Reading a Binder Interface on Ketosteroid Isomerase Homolog, One Design at a Time

The target is ketosteroid isomerase homolog, and the sequence used may be one domain of it.

Target sequence: MMQSTATSDHISSSEAATLERFIHVYQALRKDNLDTLDTIYSHDVVFEDPAHRIEGYDNLARYFDTMYTNVTDCRFEIHDHAVNGDIAFISWTMTLSHPKLEGGAERAVKGCTKLGLKEGRVVMHRDFFDLGEMLYEALPVLGSAVKMIKKRLGQ

Starting binder, a minibinder and the first incumbent: SKEEQLERIANYLGLARLFRALYRIQVRQAREAGGNVTPEEAEIIRQTREVAEEYERRYKRAVREFMAQ

Backbone model:
């Protein structure tokens, strides 16, 4: 049966599957495949980091294109993650290099993100990084909290 | 500057809300388990709440300092 409740379930991706796809896209993200971001974000996404608020996928794509224009390499590693209902949490490291910074030496930025999920897509994305000493002290607690939440979800 | 102060206020509020959301989920999961949490789990819940409360305190202080100028 090609049109069943399974078709409806297929359209409504699970939140866990949505987060898994987000992680895979971001960990594979490079300057030459930025268009893969359209597979994880809604067209009306709101994206925020400490310096920017970006509304809509077209603006987000332009932001990423600009950001990647000036780097030799920019890669993400996602560490702790969990989803509960329509909200997901991740911790990550971004490693980047720029030819005019310290002879092209790599730099690492650690951070965390809150995601809002809807209909198999990210509709809200808020990054936290470079907020000084306190974020570094809070990241282990975030990791522990996420692991605890995830463990109970997988009972 | 005022811009830096407002950015700090927004960041403290955002982090306070993030850790408060984690804490609410933890409490809901503990309640659904009939309050049956291990000592390790109880410590993680306590730490999550304390981080949320610390960012809430910093938010309030930053607002107070901004309003005083």
């Amino acid at each position: 049966m090609m049109q069943s409740t399974a078709t409806s379930d297929h359209i409504s991706s699970s939140e866990a599957a949505t987060l898994e796809r987000f992680i895979h896209v971001y960990q594979a993200l490079r300057k030459d495949n930025l268009d893969t971001l359209d597979t994880i974000y809604s067209h009306d996404v709101v994206f925020e980091d400490p310096a920017h608020r970006i509304e809509g996928y077209d603006n987000l794509a332009r932001y990423f294109d600009t950001m990647y224009t000036n780097v030799t390499d920019c890669r993400f590693e996602i560490h702790d993650h969990a989803v509960n209902g329509d909200i997901a949490f991740i911790s990550w490291t971004m490693t980047l290099s720029h030819p005019k910074l310290e002879g092209g030496a790599e730099r690492a930025v650690k951070g965390c993100t809150k995601l809002g999920l809807k209909e198999g897509r990210v509709v809200m994305h808020r990054d936290f990084f470079d907020l000084g000493e306190m974020l570094y002290e809070a990241l282990p607690v975030l990791g522990s909290a996420v692991k605890m939440i995830k463990k109970r979800l997988g009972q | 500057s005022k811009e830096e102060q407002l950015e700090r206020i927004a960041n403290y509020l955002g982090l306070a809300r993030l850790f408060r959301a984690l804490y609410r989920i933890q409490v809901r999961q503990a309640r659904e388990a009939g309050g049956n949490v291990t000592p390790e789990e109880a410590e993680i819940i306590r730490q999550t709440r304390e981080v949320a409360e610390e960012y809430e305190r910093r938010y309030k202080r930053a607002v107070r300092e901004f309003m005083a100028q």

Every structure and every binding outcome described here is computed, and none has been measured.

1. Q: The first design carries Q29F/V37D/I44N. Q29, in helix 1, hydrogen-bonds to the backbone of the target's I149 and also touches R152. V37, in the loop between the helices, only grazes R152, while I44, in helix 2, lies against the target's S144 and M148. Does the trio help? A: No, the design is predicted to bind far more weakly, and the incumbent stays. The model offers no reliable placement, so new contacts can't be read. One likely contributor is I44N, which puts a polar amide where a greasy side chain meets M148.

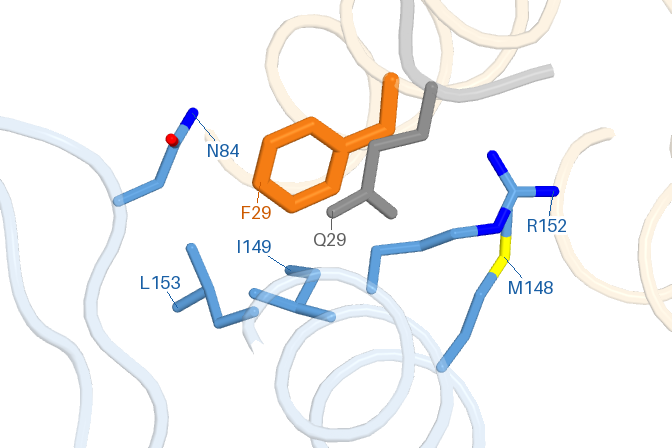
Close-up of Q29F, with the old side chain gray, the new one orange, and the target's N84, M148, I149, R152 and L153 blue. The close-ups each come from a single predicted structure, whose polar contacts are dashed; some don't hold up in repeat predictions, and the text doesn't count them.

2. Q: Next comes A21S/Q29L/R58L. A21, in helix 1, just reaches the target's F89 and K114. Q29 has the contacts described above, and R58, in helix 2, brushes M134. What happens when two polar side chains become leucines and an alanine becomes serine? A: The design is expected to be a far stronger binder, and all three edits carry forward. L29 now rests against the target's I149 and L153, L58 against M134, and S21 meets F89 and hydrogen-bonds to K114. I44 loses its contact with M148. Nonpolar side chains probably suit the nonpolar I149, L153 and M134, though the three edits can't be ranked.

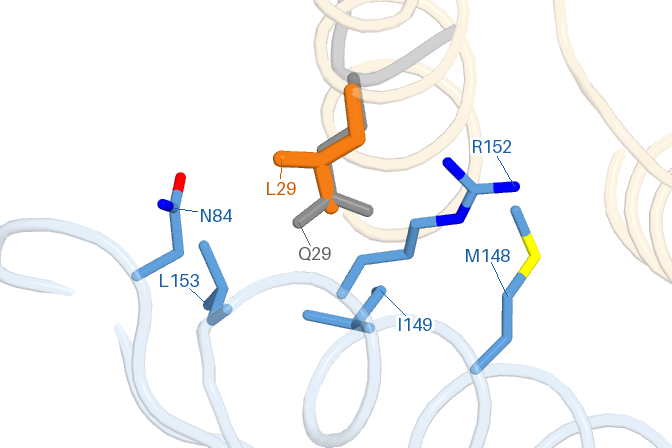
Close-up of Q29L, with the target's N84, M148, I149, R152 and L153.

3. Q: The new incumbent takes E7Q/Q26M/Y55F. E7, early in helix 1, skims the target's P50 and A51. Q26, in the same helix, touches M148 and I149. Y55, in helix 2, hydrogen-bonds to the backbone of M134 and lies against M134 and A138. Is losing the tyrosine's hydroxyl too costly? A: Not in this company: the predicted effect is positive, and the trio is kept. F55 still covers the target's M134 and A138, M26 adds A145 to its contacts, and Q7 settles on A51. N11 also gains a hydrogen bond to the backbone of P50. Methionine's greasy side chain plausibly suits A145, M148 and I149 better than glutamine's amide.

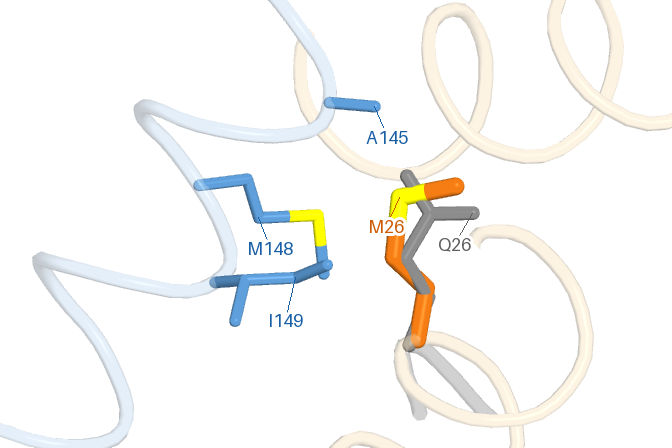
Close-up of Q26M, with the target's A145, M148 and I149.

4. Q: Now N11R/E41Q/E54Q. N11, in helix 1, hydrogen-bonds to the backbone of the target's P50 and touches P50 and L131. E41, in helix 2, forms a salt bridge with R152 and contacts M148. E54, further along helix 2, touches M134. Can these be swapped? A: The design is expected to be a far weaker binder, so nothing is kept. The pose is too uncertain to read. R11 would bring a positive charge close to the target's R126, also positive, which may be part of the trouble.

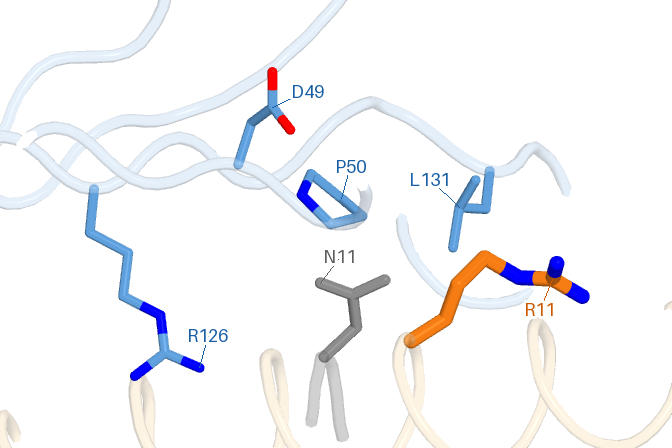
Close-up of N11R, with the target's D49, P50, R126 and L131.

5. Q: Consider Q7R/L15K/M26L. In the incumbent, Q7 touches the target's A51, L15 in helix 1 sits against F128 and L135, and M26 meets A145, M148 and I149. Would a lysine at 15 be tolerated? A: The predicted effect is strongly negative, and the incumbent stands. Yet K15 keeps both contacts and adds a hydrogen bond to the backbone of the target's E133, and L26 keeps all of its own. R7 has only a slight contact with P50, and N11 loses its bond to P50's backbone and its contact with L131. Elsewhere L18, L29 and I44 each gain a contact. A charged lysine beside F128 and L135 may cost more than its new bond returns.

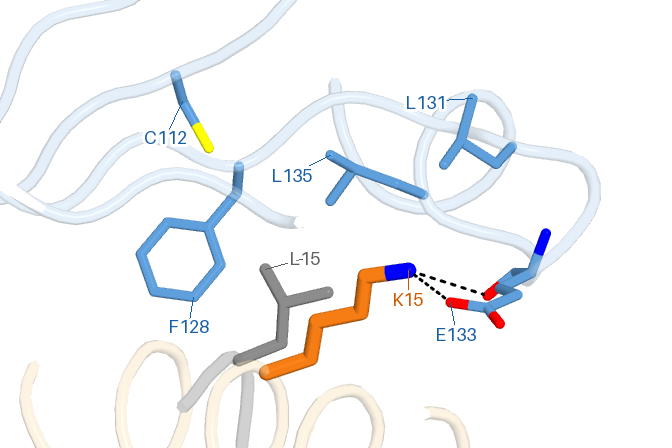
Close-up of L15K, with the target's C112, F128, L131, E133 and L135.

6. Q: This design makes M26Y/V37Y/E41D. M26 spans the target's A145, M148 and I149, V37 lightly meets R152, and E41 holds R152 by charge. Is aspartate, with the same charge, a fair stand-in for glutamate? A: The combination is predicted to bind far more weakly and is dropped. No trustworthy pose comes back. Aspartate is one carbon shorter, so it may reach R152 less well, but two tyrosines arrive with it and the blame can't be divided.

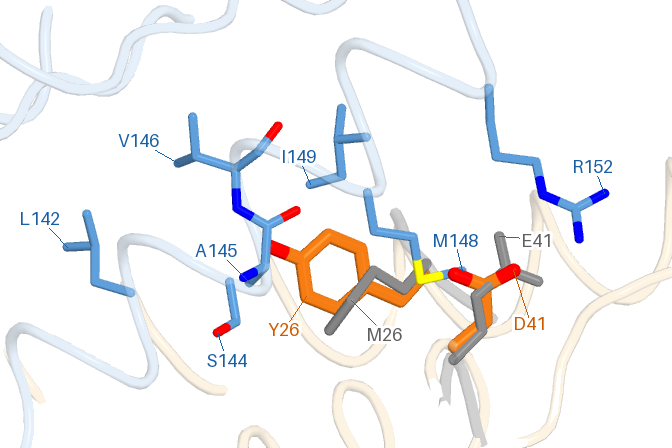
Close-up of M26Y and E41D, laid onto the earlier design's pose, with the target's L142, S144, A145, V146, M148, I149 and R152.

7. Q: Take Q7L/A10E/R28I, all in helix 1. Q7 touches the target's A51, A10 hydrogen-bonds to R126 through its own backbone, and R28 hydrogen-bonds to N84. What does the swap do? A: It is expected to give a far weaker binder, and the incumbent is unchanged. The new contacts remain unknown because the modelled placement is unreliable. Isoleucine's side chain can't hydrogen-bond to the target's N84 as arginine does, which is one possible reason.

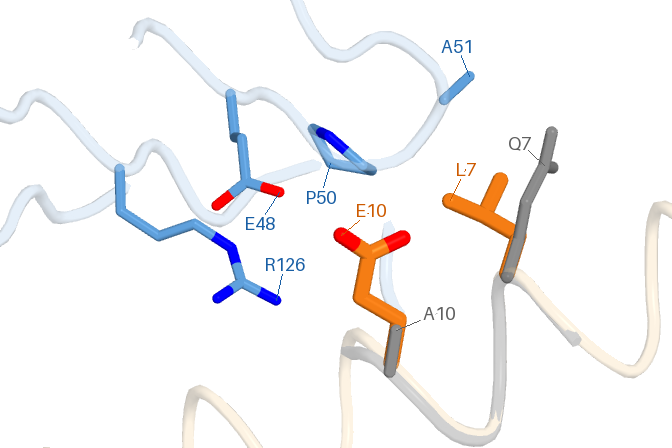
Close-up of Q7L and A10E, laid onto the earlier design's pose, with the target's E48, P50, A51 and R126.

8. Q: Here the edits are N36Y/E41D/I44T. N36, in the loop, uses its backbone to hydrogen-bond to the target's R152. E41 pairs with that same R152, and I44 now lies on S144 and A145. Will the three substitutes hold? A: Apparently not, since this design is predicted to bind far more weakly and none of it is kept. The model doesn't settle on a pose. Threonine is smaller and more polar than isoleucine, so it may cover this patch less well.

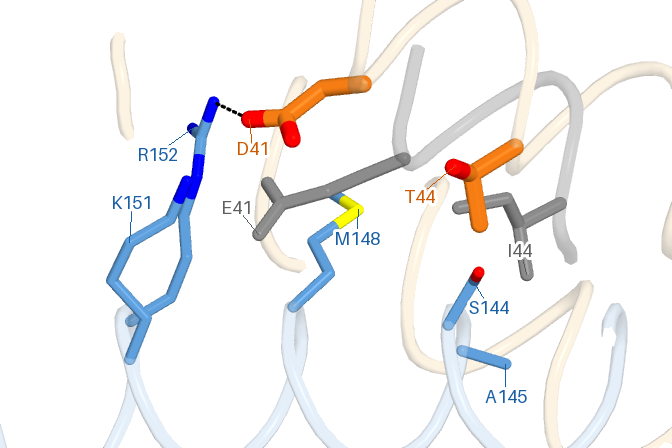
Close-up of E41D and I44T, with the target's S144, A145, M148, K151 and R152.

9. Q: The edits are L18M/I25L/E54R. L18, mid-helix 1, sits on the target's F89 and F128. I25, two turns on, touches N84, F89 and I149, and E54 touches M134. Does reshaping the greasy side chains matter? A: Hardly: the design is predicted to bind about as tightly as the incumbent, which stays in place. M18 spreads over the target's F89, C112, T113, K114, F128 and L142, while L25 loses F89 and R54 only skims M134 and E137. L29 also gains R152. Trading one nonpolar side chain for another at 18 and 25 probably preserves the character of the surface.

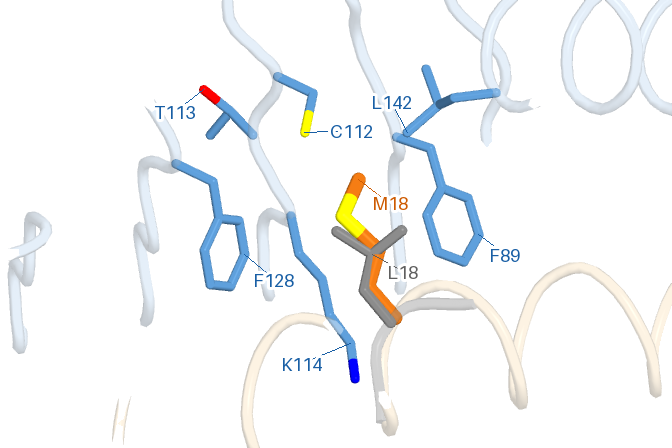
Close-up of L18M, with the target's F89, C112, T113, K114, F128 and L142.

10. Q: L15K/L29M/E54R reuses two edits already seen. L15 touches the target's F128 and L135, L29 touches I149 and L153, and E54 touches M134. Does the outcome follow the previous design? A: No, the predicted effect is strongly negative, and the incumbent holds. There is no dependable pose. Since E54R sits in a design that comes out level, suspicion leans toward the other two, perhaps K15's charge beside nonpolar residues, but this isn't proof.

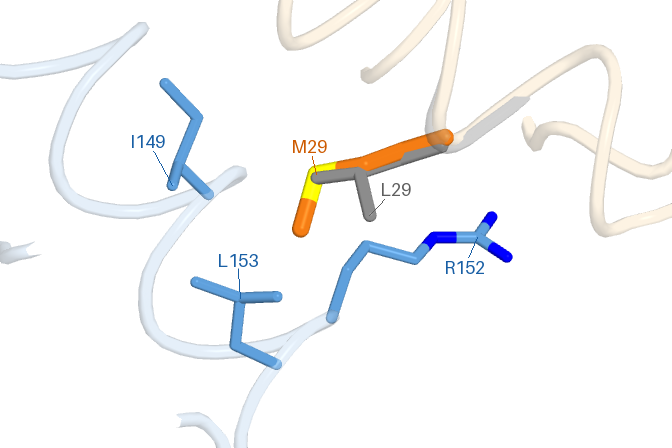
Close-up of L29M, laid onto the earlier design's pose, with the target's I149, R152 and L153.

11. Q: Try L18H/F19L/A33H, again in helix 1. L18 covers the target's F89 and F128, F19 reaches A138, V141 and L142, and A33 has a faint contact with R152. Can histidine's ring replace leucine? A: This design is expected to be a far weaker binder, and its edits are discarded. Its contacts can't be trusted enough to describe. Histidine is more polar than leucine, a likely handicap between two phenylalanines.

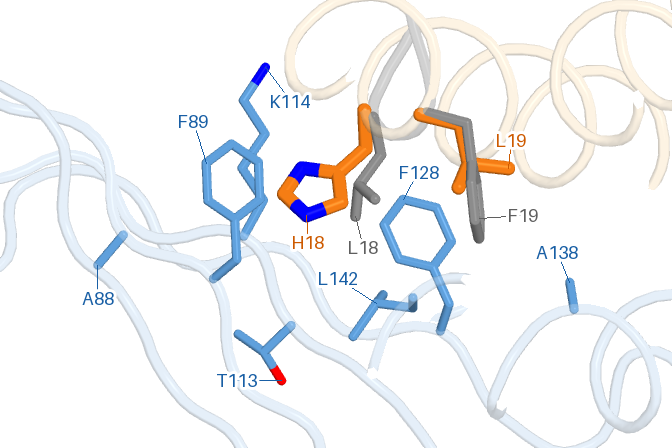
Close-up of L18H and F19L, laid onto the earlier design's pose, with the target's A88, F89, T113, K114, F128, A138 and L142.

12. Q: What of L22D/L29N/E41F? L22, in helix 1, nestles against the target's F89, L142 and A145. L29 lies on I149 and L153, and E41 pairs with R152. A: The design is predicted to bind far more weakly, leaving the incumbent as it was. The model gives no clear view of the new interface. A negative charge at 22, facing three nonpolar residues, is a plausible problem, though the other edits may matter as much.

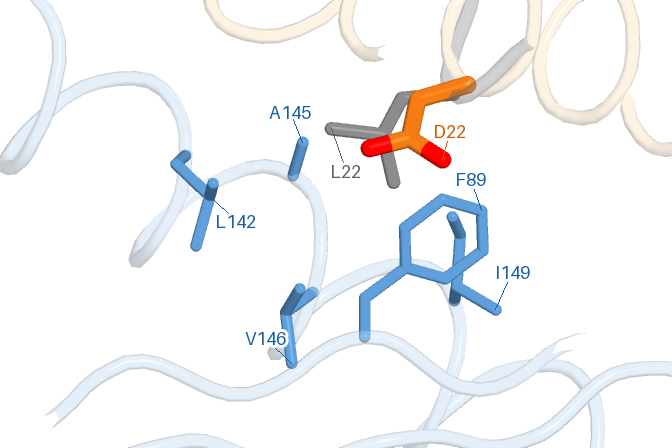
Close-up of L22D, laid onto the earlier design's pose, with the target's F89, L142, A145, V146 and I149.

13. Q: L15A/L22F/F55Y shrinks one side chain, enlarges another and restores the starting tyrosine. L15 meets the target's F128 and L135, L22 meets F89, L142 and A145, and F55 meets M134 and A138. Which way does it go? A: The predicted effect is strongly negative, so F55 and both leucines remain. The arrangement is unresolved. Alanine offers much less nonpolar surface to F128 and L135, which may contribute.

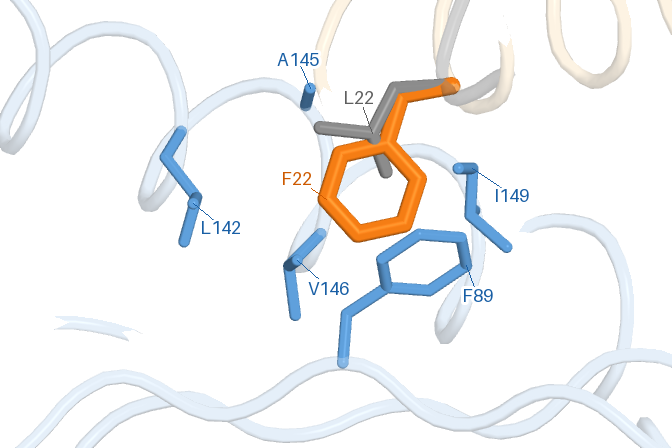
Close-up of L22F, laid onto the earlier design's pose, with the target's F89, L142, A145, V146 and I149.

14. Q: Now L18I/V37I/F55L, all nonpolar for nonpolar. L18 touches the target's F89 and F128, V37 grazes R152, and F55 covers M134 and A138. Are such mild edits harmless? A: Not quite: the design is predicted to bind more weakly, though not drastically so, and it isn't adopted. I18 keeps its contacts and adds K114, and I37 still only grazes R152. L55 keeps M134 but loses A138, perhaps because leucine lacks the broad aromatic ring.

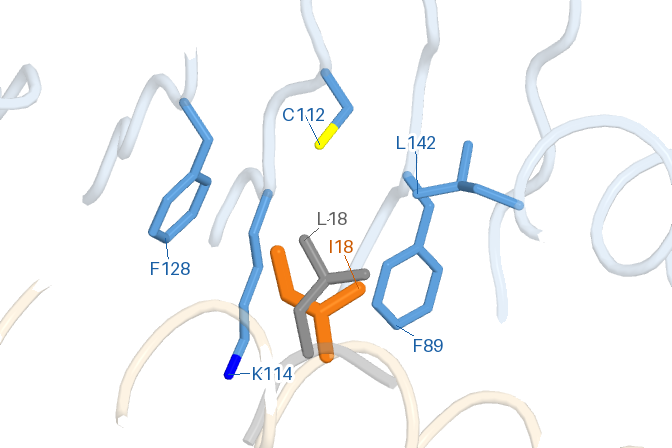
Close-up of L18I, with the target's F89, C112, K114, F128 and L142.

15. Q: L15F/E54D/F55L places an aromatic ring at 15 and removes one at 55. L15 rests on the target's F128 and L135, E54 on M134, and F55 on M134 and A138. Does moving the ring work? A: It is expected to yield a far weaker binder, and the incumbent survives. In the model, F15 and L55 have no lasting contact with the target, and D54 lies near E137, which is also negative. Those like charges may repel, but they don't explain the whole loss.

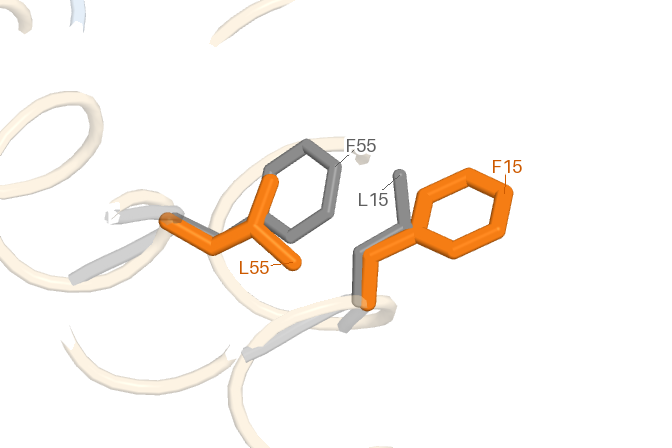
Close-up of L15F and F55L, with the old binder laid onto the new pose and no target residue close enough to be drawn.

16. Q: K2R/R17Q/E54G touches the interface at only one point. K2 and R17, both in helix 1, make no stable contact with the target, and E54 touches M134. Glycine usually loosens a helix, so what should we expect? A: The design is predicted to bind more tightly, and all three edits carry forward. None of the new residues holds a contact with the target, and E54's touch on M134 is gone. The contacts therefore don't explain the gain.

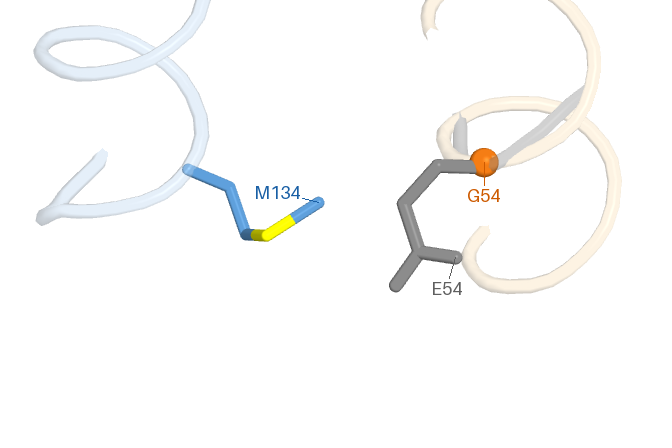
Close-up of E54G, with the target's M134.

17. Q: Against this newer incumbent comes L18Q/S21E/I25A. L18 touches the target's F89, K114 and F128, S21 touches F89, and I25 touches N84, F89 and I149. Can this stretch of helix 1 become more polar? A: The design is predicted to bind far more weakly, and the incumbent is kept. No firm pose emerges. Adding an amide and a charge around F89 probably weakens a largely nonpolar contact.

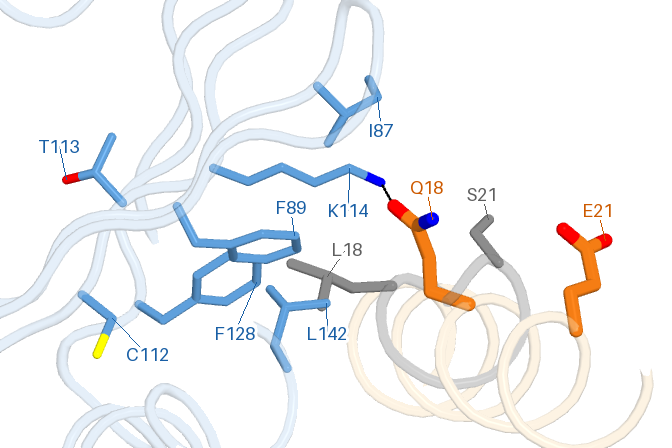
Close-up of L18Q and S21E, with the target's I87, F89, C112, T113, K114, F128 and L142.

The best design overall is the one that adds K2R/R17Q/E54G to the two earlier sets of kept edits, and it is predicted to bind far more tightly than the start.

Final binder: SREEQLQRIANYLGLAQLFRSLYRIMVRLAREAGGNVTPEEAEIIRQTREVAEGFERLYKRAVREFMAQ

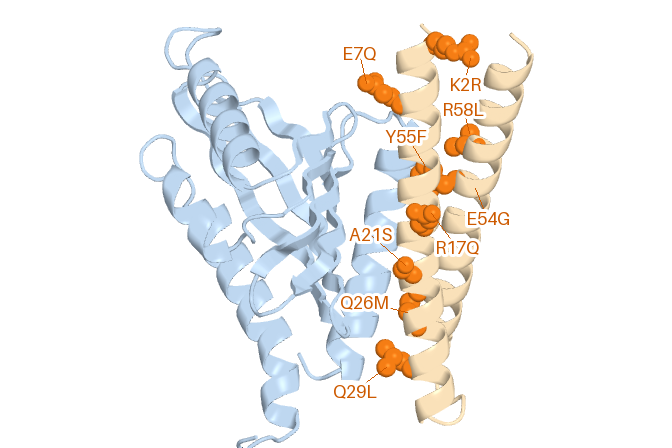
The whole final complex, with the target pale blue, the binder pale orange, and the side chains that differ from the start shown as orange spheres.

What does this target want from a binder? The predictions favor a greasy face on helix 1. Binder positions 15, 18, 22 and 25 meet the target's F89, F128, L135, L142, A145 and I149, and F19 reaches A138, V141 and L142. Leucine is the safest choice at 15 and 22. At 18, methionine appears tolerable, while designs with histidine or glutamine there fare far worse. Further along, L29 and M26 suit I149 and its neighbors, but similar size or greasiness is no guarantee, since designs with M29 or L26 also fall far behind.

Helix 2 appears to need E41 for the target's R152, I44 for S144 and A145, and F55 for M134 and A138. Every design that alters E41 or I44 is predicted to be far weaker. Polar contacts still have a place at the edges: N11 with P50 and R126, R28 with N84. What to avoid is charge or extra polarity against the nonpolar patch, and a positive charge at 11. Because edits always come in threes, these are leanings about positions, not verdicts on single residues, and the gain that arrives with G54 remains unexplained.